# Notebook: a minibinder against a helix-and-loop face of an SRPBCC protein

The target is an SRPBCC domain-containing protein from Bacteroidota. SRPBCC domains commonly enclose a greasy ligand-binding cavity.

Target sequence: MKQLRTEVHINAPTTVVWQILRAFEEYPSWNPFVVHIEGDLKLAGNLKTTMMLNGKAQHFAPKVMALEPGKKFEWLGKMPLGLFNGHHYFHLEPIGAEQTKFIHGEHFSGLLRGLIMRMIGAETLRSFEAMNAALKARAEAWQ

The site poses a mixed chemical problem. One target helix, with the loop leading into it, presents a greasy strip: L111, L112, L115, I116, M119 and I120. Charges interrupt it: R118 and R126 are positive, E123 negative. Beside it lie a loop, M79 to L83, and strand edges with polar groups around N54 and Q58. A binder must cover the grease without stranding the charges.

The starting design is an 88-residue minibinder.

Starting sequence: EEDLEITEEEYDELMENPDAFKAFLRKLLARTDDEGLKELIERFLSNKNFSPRGVFISLAFFFLENNGIVVSEDTKEEFREELKEFLQ

The two are predicted to dock like this:
């Protein structure tokens, strides 16, 4: 398994969805997957994230790989020796003035990626979908 | 640390060639400063009758556990059956 890709349609403009995604200090109040995030929101910026996987908090220090306000936010988390790496992405596409397609995925690399994704891939997918649903609910209530 | 990138052909070579697999393990040993990983690799290298697949499964579990990532008991049991062949 080389990629997980999910998407959800959000009845809110991309500007609203983006405001929620960039408001790092608010993540603990709404995000069931990325329960904490801090750092430099800029290309090549260093982040510190806490993610819930199988009921346990995981700490990562990814680097921002892409940042286009209102359009995309991506980071790369490298594990020791490059044996398992995750290039995480959030993409926003307008489907209308008040509607956003939110695409949430990750490209995996490293020698152990196939085995590790057999071990945790289903839970990782469920976590992506849980975040997508929470983001949708928050954005649609943004009035 | 230098990333370990291998092709499908290199992976197949590791699975079929014990000397290539041991060389790969020595490469990992030289690149890591994690004492637990060192001990695990040294144990594999000292075993003349190892299974490359079993070693990779063990490395994956060690890697997840060392980074605090929880694997479900059903998943662990699935891989334990594969590991039993490794112990033969």
């Amino acid at each position: 398994m080389k990629q997980l890709r999910t998407e959800v349609h959000i009845n809110a403009p991309t500007t609203v969805v983006w405001q929620i995604l960039r408001a790092f200090e608010e993540y603990p109040s709404w995000n069931p997957f990325v329960v904490h995030i801090e750092g430099d929101l800029k290309l090549a910026g260093n982040l510190k994230t806490t993610m819930m996987l199988n009921g346990k908090a995981q700490h990562f220090a990814p680097k921002v790989m892409a940042l286009e306000p209102g359009k995309k936010f991506e980071w790369l988390g490298k594990m020791p020796l490059g044996l398992f790496n995750g290039h995480h992405y959030f993409h926003l596409e307008p489907i209308g003035a008040e509607q956003t397609k939110f695409i949430h995925g990750e490209h995996f690399s490293g020698l152990l990626r196939g085995l590790i994704m057999r071990m945790i891939g289903a839970e990782t997918l469920r976590s992506f979908e849980a975040m997508n649903a929470a983001l949708k609910a928050r954005a649609e209530a943004w009035q | 640390e230098e990333d370990l990138e291998i092709t499908e052909e290199e992976y197949d070579e590791l699975m079929e060639n014990p000397d290539a697999f041991k060389a790969f393990l020595r490469k990992l040993l030289a690149r890591t400063d994690d004492e637990g990983l060192k001990e695990l690799i040294e144990r594999f290298l000292s075993n003349k009758n190892f299974s490359p697949r079993g070693v990779f499964i063990s490395l994956a579990f060690f890697f997840l556990e060392n980074n605090g990532i929880v694997v479900s008991e059903d998943t662990k049991e699935e891989f334990r059956e594969e590991l039993k062949e490794f112990l033969q």

Its helix 4 lays F56, I57, A60, F61, F63 and L64 along the greasy strip. The following loop (G68, I69, V70) runs beside the strands, where G68 and V70 make backbone hydrogen bonds to Q58 and N54. On helix 5, E78 and E82 form salt bridges with R118. At the N-terminus, D3 pairs with K78.

All structures and binding outcomes here are computed by prediction models; none is a laboratory measurement.

## F63L/V71I/T75K

Three mutations enter the starting design, which is the current lead. F63, on helix 4, packs against M79, P80, L83, F84 and L112 of the target. V71, in the loop after it, and T75, on helix 5, both touch M119.

The predicted affinity conferred by F63L/V71I/T75K about equals that of the current lead, which stays. L63 keeps M79, P80 and L83 but loses F84 and L112. I71 shifts to a marginal contact with N54, while K75 keeps M119 and hydrogen-bonds to the backbone of R118. Plausibly, the smaller side chain's losses and the lysine's gain offset each other.

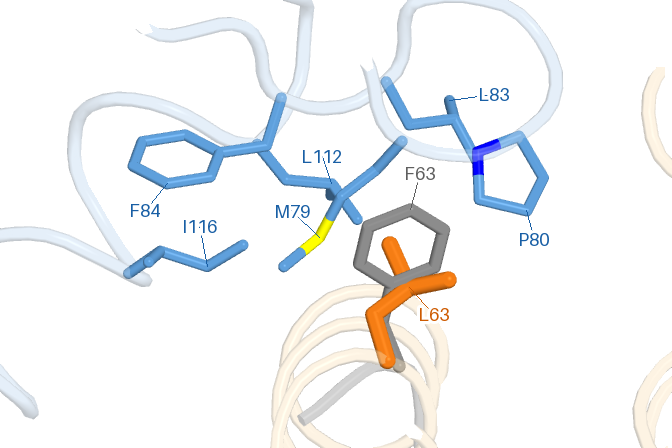
Close-up of F63L (old side chain gray, new one orange) with target residues M79, P80, L83, F84, L112 and I116 in blue. Here and below, any dashes link polar atoms that lie close in one sampled model; the text counts only contacts that most of the models share.

## R31K/F61L/S72K

R31, on helix 2, grazes L81. F61, on helix 4, packs on M119. S72, in the loop before helix 5, has only slight contact with N54.

Modelled in complex with the target, the R31K/F61L/S72K variant is seemingly no different as a binder, and the lead stays. K31 and L61 repeat the old contacts. K72 packs on N54 and forms a salt bridge with E123, though it also sits near the like-charged R126. That mixed electrostatic setting may explain why a new salt bridge brings no visible gain.

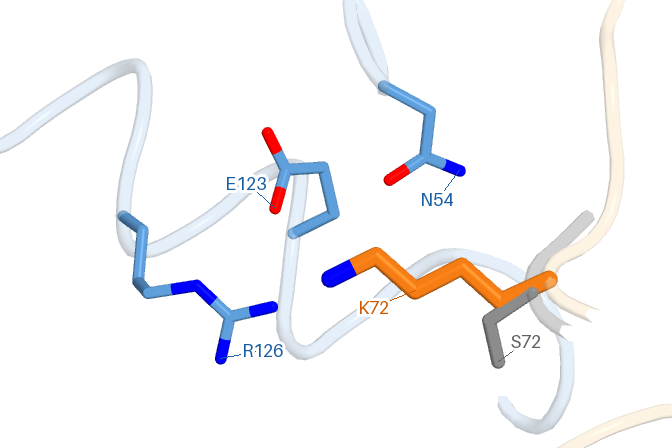
Close-up of S72K with target residues N54, E123 and R126.

## I6V/S72K/T75K

I6, in the N-terminal stretch, packs on L111. S72 again starts with little more than a brush against N54, and T75 with its contact to M119.

Scoring of I6V/S72K/T75K places it above the current lead, a plain predicted improvement, so this candidate becomes the lead. V6 still covers L111. K72 regains its salt bridge with E123 and its packing on N54, while K75 makes only slight contact with R118 and M119. The E123 pairing probably helps, but the previous candidate had it without a gain, so the credit belongs to the set.

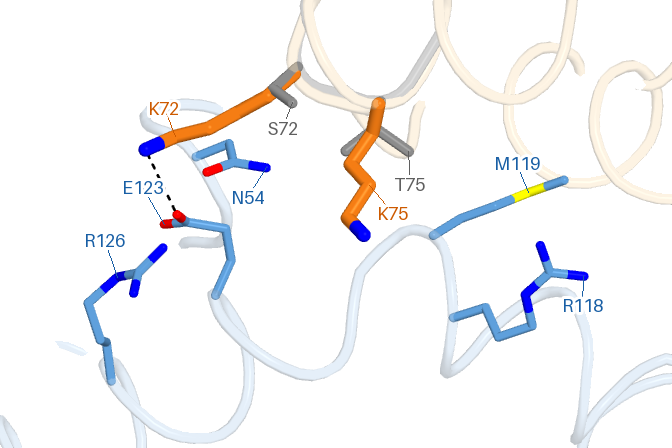
Close-up of S72K and T75K with target residues N54, R118, M119, E123 and R126.

## T32M/F79W

T32, in the loop after helix 2, lightly touches L81. F79, on helix 5, packs on R118 and M119.

It is the T32M/F79W variant whose binding is assessed here, and that predicted binding is far weaker than that of the current lead, which is kept. The model does not place this candidate reliably, so its new contacts cannot be read. Tryptophan's extra bulk at 79 may not fit, but T32M could equally contribute.

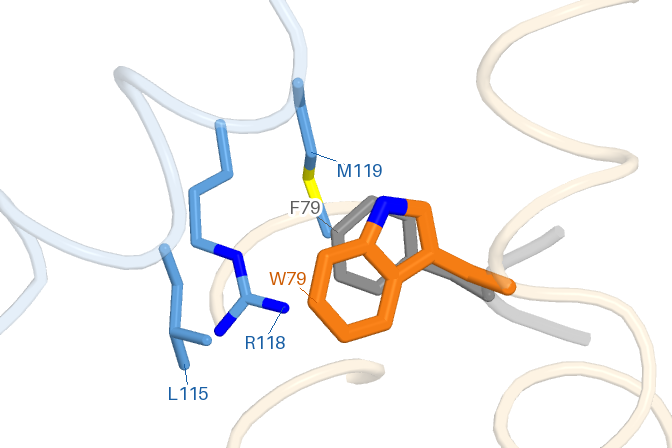
Close-up of F79W with target residues L115, R118 and M119.

## F63L/R80E

F63 now reaches M79, P80, L83, F84, L112 and I116. R80, on helix 5, has no steady contact with the target.

The predicted affinity conferred by F63L/R80E exceeds that of the current lead by a plain margin, and both mutations are carried forward. L63 retains only P80 and L83, and E80 still touches nothing steadily. Nearby, A60 trades L115 for I116. The contact list shrinks overall, so it does not explain the gain, and the two mutations cannot be separated.

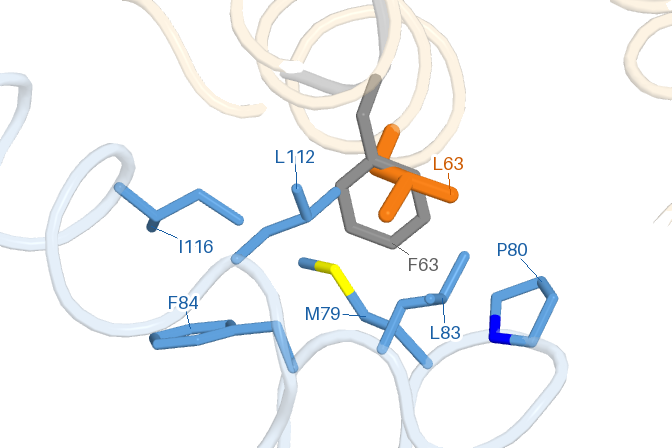
Close-up of F63L with target residues M79, P80, L83, F84, L112 and I116.

## A60S/V71I

A60, on helix 4, sits against I116 and M119. V71, in the loop, packs on M119.

Modelled in complex with the target, the A60S/V71I variant is seemingly a weaker binder, by a plain margin, and the lead stays. Both new residues keep the old contacts. One possible cost is the serine's polar hydroxyl in greasy surroundings, though V71I may share the blame.

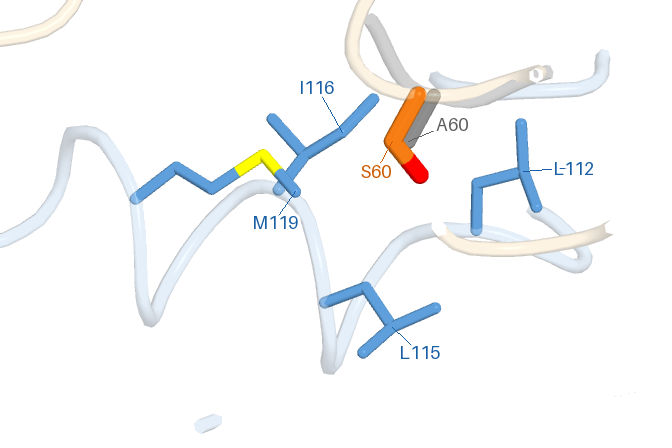
Close-up of A60S with target residues L112, L115, I116 and M119.

## F61L/V71I

Both F61, on helix 4, and V71, in the loop, pack on M119.

Scoring of F61L/V71I places it plainly below the current lead, which is retained; this too is a prediction. L61 and I71 both still pack on M119, so the listed contacts do not account for the drop. Losing the broad aromatic face at 61 is one possible reason.

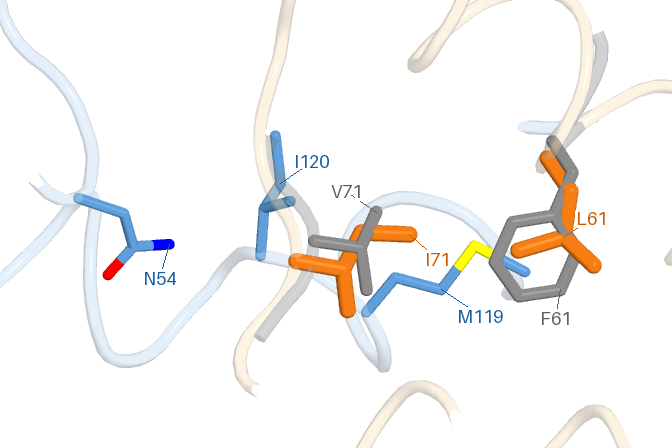
Close-up of V71I and F61L with target residues N54, M119 and I120.

## F21L/F61L

F21, on helix 2, makes no steady contact with the target. F61 packs on M119.

It is the F21L/F61L variant whose binding is assessed here, and it is predicted to be far weaker than that of the current lead, which does not change. L61 holds M119 and L21 remains without steady contact, but E82 loses its salt bridge with R118. The lost charge pairing fits the decline; which mutation causes it is unclear.

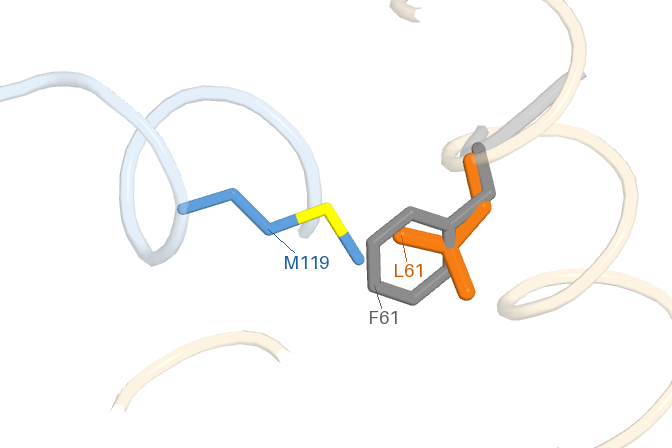
Close-up of F61L with target residue M119.

## A60Y/E78V

A60 packs on I116 and M119. E78, on helix 5, forms a salt bridge with R118.

The predicted affinity conferred by A60Y/E78V trails that of the current lead by a large margin, so the lead stands. No dependable arrangement emerges to show the new contacts. Valine cannot pair with R118, and tyrosine is far larger than alanine; either change could hurt.

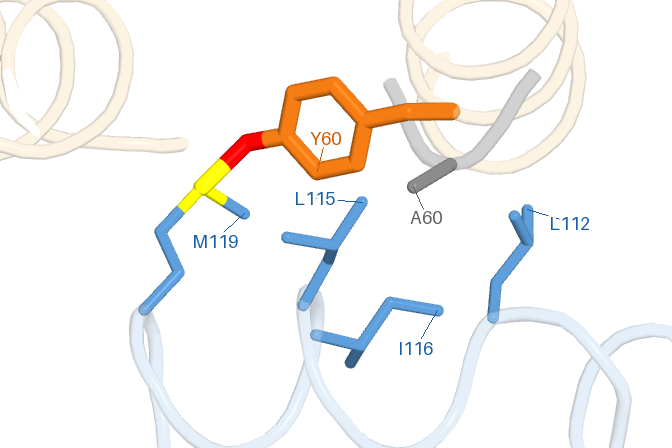
Close-up of A60Y with target residues L112, L115, I116 and M119.

## I57W/F79Y/E82W

I57, on helix 4, packs on L115. On helix 5, F79 packs on R118 and M119, and E82 forms a salt bridge with R118.

Modelled in complex with the target, the I57W/F79Y/E82W variant is seemingly a much weaker binder, and the lead remains. Its predicted placement is too uncertain to interpret. Replacing E82 with an uncharged tryptophan removes one partner for R118, a likely cost among three changes that cannot be untangled.

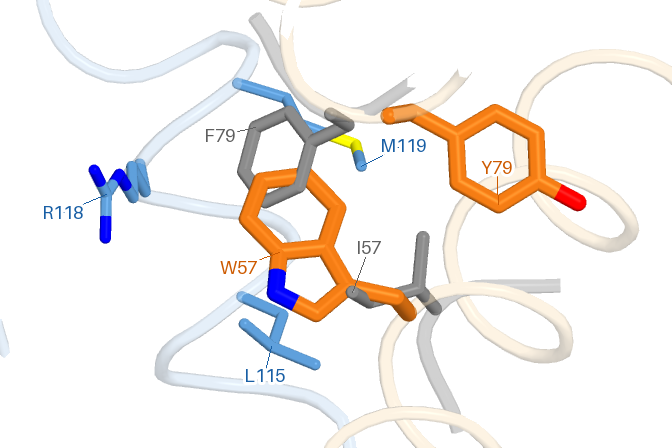
Close-up of I57W and F79Y with target residues L115, R118 and M119.

## E2R/R53Y/L63A

E2, near the N-terminus, brushes L81. R53, on helix 4, lies close to the like-charged R118. L63 packs on P80 and L83.

Scoring of E2R/R53Y/L63A places it plainly below the current lead in predicted binding, and the lead is kept. Y53 looks useful on paper, packing on L115 and hydrogen-bonding to R118. A63, however, is left with marginal contacts to M79 and L112. The lost bulk at 63 may outweigh the tyrosine's gains, though E2R is also in play.

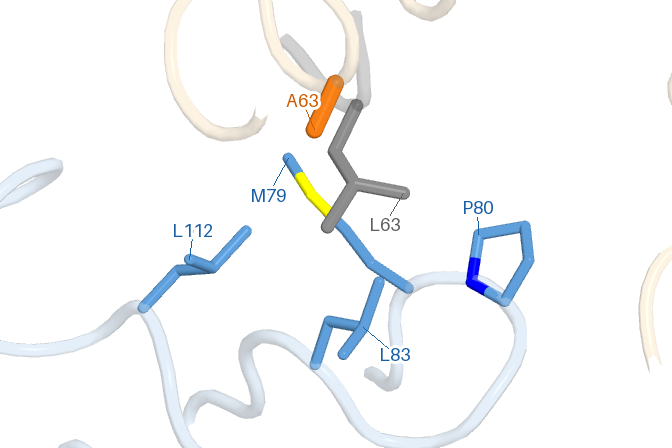
Close-up of L63A with target residues M79, P80, L83 and L112.

## Y11F/K72E

Y11, on helix 1, packs on L111. K72, in the loop, packs on N54 and pairs with E123, with R126 nearby.

It is the Y11F/K72E variant whose binding is assessed here, and that predicted binding is far weaker than that of the current lead, which stays. F11 still packs on L111. E72 reverses the electrostatics, pairing with R126 but sitting near the like-charged E123. Losing the E123 pairing may matter, but Y11F also removes a hydroxyl, and the two effects are not isolated.

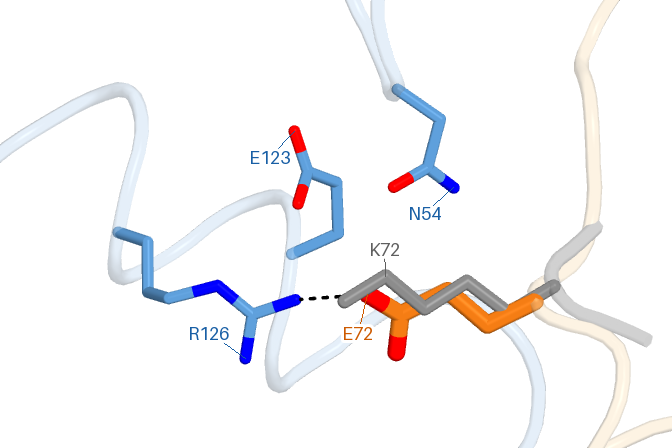
Close-up of K72E with target residues N54, E123 and R126.

## L28F/R31N/L63F

On helix 2, L28 lightly touches L81 and L83, and R31 lightly touches L81. L63, on helix 4, packs on P80 and L83.

The predicted affinity conferred by L28F/R31N/L63F trails that of the current lead by a large margin, so nothing is carried forward. F28 packs more fully on L81 and L83, and F63 reaches M79, L83, F84, L112 and I116, while N31 loses steady contact. Added aromatic contact evidently does not guarantee a better prediction; crowding is possible, but the contacts do not establish it.

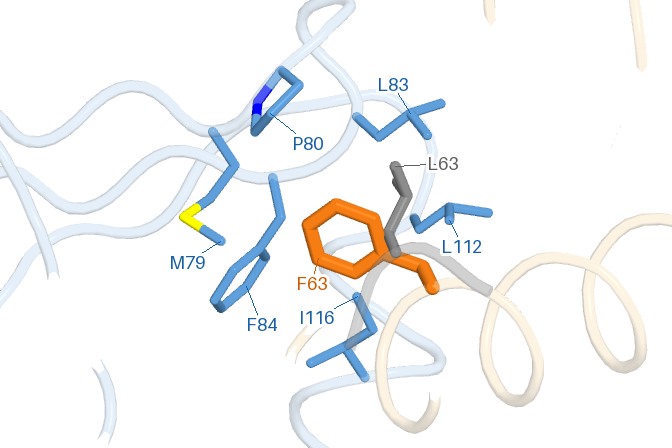
Close-up of L63F with target residues M79, P80, L83, F84, L112 and I116.

## F24L/I69V/F79M

F24, on helix 2, packs on L111. I69, in the loop, packs on Q58, F60 and I120, and its backbone hydrogen-bonds to Q58. F79, on helix 5, covers R118 and M119.

Modelled in complex with the target, the F24L/I69V/F79M variant is seemingly a far weaker binder, and the lead holds. The new side chains have no trustworthy positions. Two aromatic rings vanish at once, which may reduce coverage of the greasy strip, but no single mutation can be blamed.

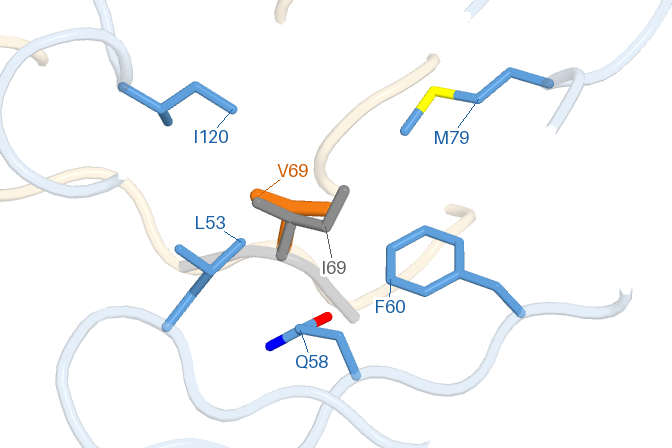
Close-up of I69V with target residues L53, Q58, F60, M79 and I120.

## Y11F/K72F

Y11 packs on L111. K72 has its salt bridge with E123 and its packing on N54.

Scoring of Y11F/K72F places it far below the current lead in predicted binding, and the lead is unchanged. F11 keeps L111 and F72 keeps N54, but the E123 salt bridge is gone. Phenylalanine offers no charge for this polar, charged patch, a plausible weakness, with Y11F again a confounder.

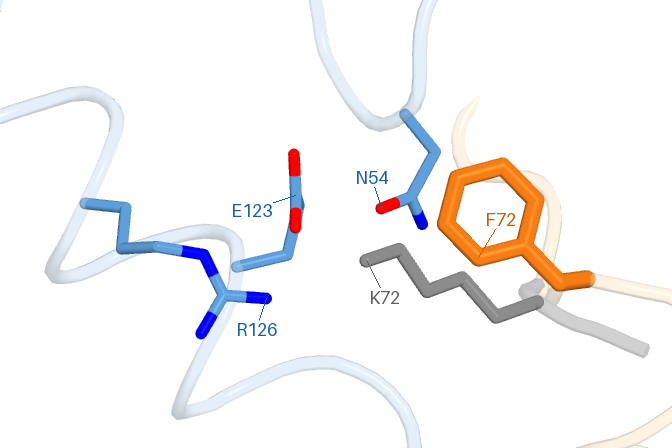
Close-up of K72F with target residues N54, E123 and R126.

## F61L/I69V/V71I

F61 and V71 both pack on M119. I69 contacts Q58, F60 and I120 and makes a backbone hydrogen bond to Q58.

It is the F61L/I69V/V71I variant whose binding is assessed here, and that predicted binding is plainly weaker than that of the current lead, which stays. L61 and I71 keep M119, whereas V69 keeps only its packing on Q58. The shorter valine probably covers less of the target, but F61L/V71I is also predicted to fall short without I69V.

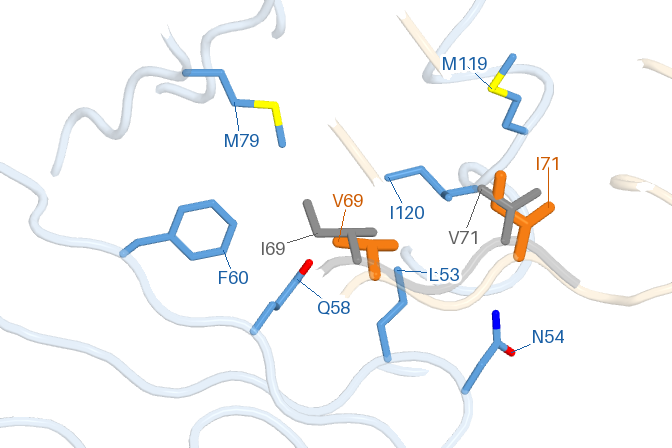
Close-up of I69V and V71I with target residues L53, N54, Q58, F60, M79, M119 and I120.

## L4F/L63R

L4, in the N-terminal stretch, shares a backbone-to-backbone hydrogen bond with L81. L63 packs on P80 and L83.

The predicted affinity conferred by L4F/L63R trails that of the current lead by a large margin, and the lead is retained. The modelled pose is not reliable enough to give new contacts. A charged arginine seems poorly matched to the greasy surroundings of 63, though L4F may also contribute.

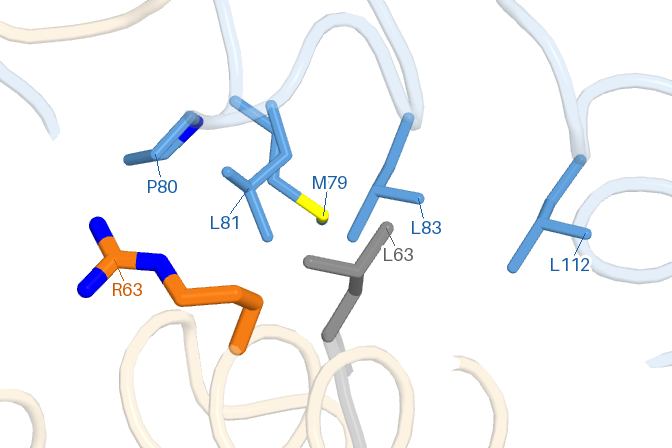
Close-up of L63R with target residues M79, P80, L81, L83 and L112.

## A60E/E82K

A60 packs on I116 and M119. E82 forms a salt bridge with R118.

Modelled in complex with the target, the A60E/E82K variant is seemingly a far weaker binder, so the lead stays. Again the model commits to no clear placement. Both mutations look unfavorable on charge grounds: E60 brings a negative charge to a greasy contact, and K82 replaces R118's partner with a like charge.

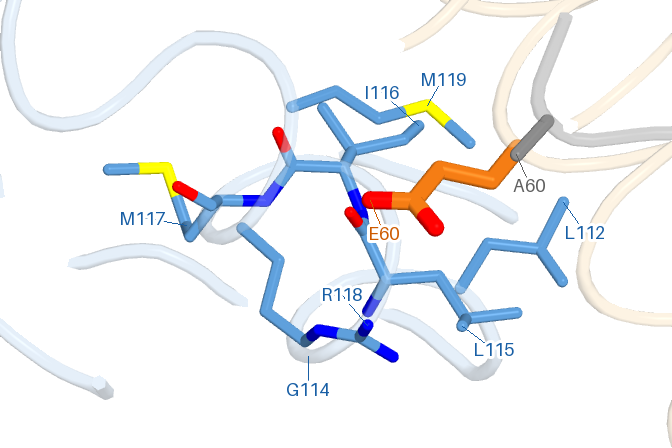
Close-up of A60E, laid onto the earlier design's pose, with target residues L112, G114, L115, I116, M117, R118 and M119.

## E1I/L63Y/K75Y

E1, at the N-terminus, packs on P80 and L81. L63 packs on P80 and L83. K75, on helix 5, only skims R118 and M119.

Scoring of E1I/L63Y/K75Y places it far below the current lead in predicted binding, and the lead is not replaced. I1 is reduced to a slight touch on L81. Y63 gains M79, L112, I116 and a hydrogen bond to the backbone of P80, and Y75 packs on R118 and M119. The richer contact list does not explain the drop.

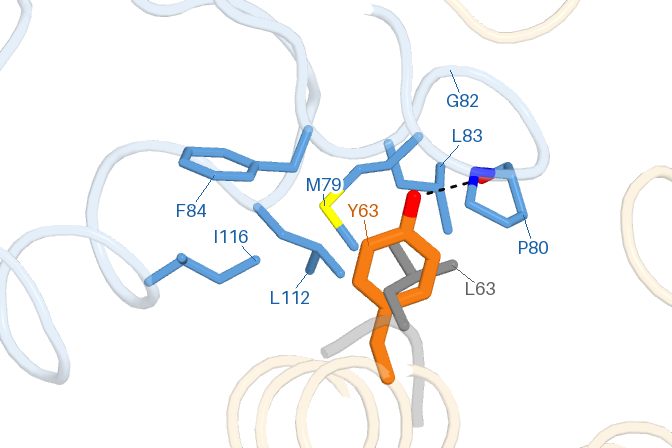
Close-up of L63Y with target residues M79, P80, G82, L83, F84, L112 and I116.

## The final design

The overall best is the candidate that gained F63L/R80E on top of I6V/S72K/T75K. It is predicted to bind better than the starting design.

Final sequence: EEDLEVTEEEYDELMENPDAFKAFLRKLLARTDDEGLKELIERFLSNKNFSPRGVFISLAFFLLENNGIVVKEDKKEEFEEELKEFLQ

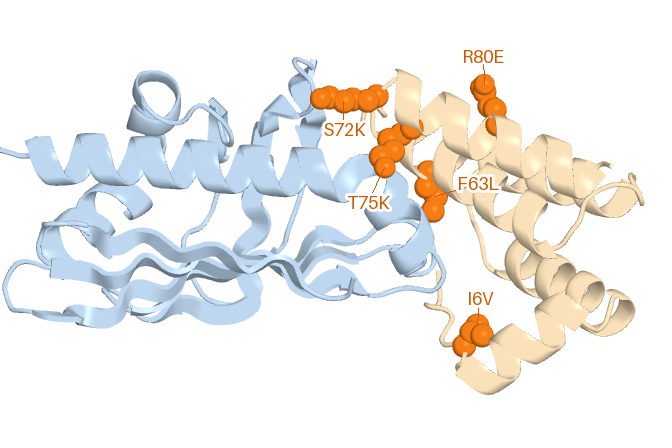
The whole final complex, with the target pale blue, the binder pale orange, and the side chains that differ from the start shown as orange spheres.

## What this target wants from a binder

The predictions favor a greasy helix 4 fitted to the target's L111 to I120 strip. Position 60 calls for something small and nonpolar: alanine leads, while candidates carrying serine, tyrosine or glutamate fall behind. Position 63 favors leucine in the final background. Alanine, phenylalanine, arginine and tyrosine all appear in weaker candidates, though always with other mutations. At 61, phenylalanine is the safer choice: leucine is level once and lower in three later combinations, despite always keeping M119.

R118 wants negative partners. E78 and E82 supply them, and every candidate replacing either is predicted to be far weaker, with companion changes leaving some doubt. Between them, F79 should probably stay phenylalanine, since candidates with tryptophan, tyrosine or methionine there all drop sharply.

Near E123, a lysine at 72 suits the charge. It belongs to one improved set, but is level in another; glutamate and phenylalanine do poorly there, both alongside Y11F. In the neighboring loop, I69 and V71 are best kept. Valine at 69 appears only in weaker candidates, and isoleucine at 71 is level once and otherwise lower, never tested alone.

What to avoid is charge buried against grease, loss of R118's partners, and bulk added merely to lengthen the contact list. Several candidates gain contacts and are still predicted to bind worse, so fit and charge matching appear to matter more than contact alone.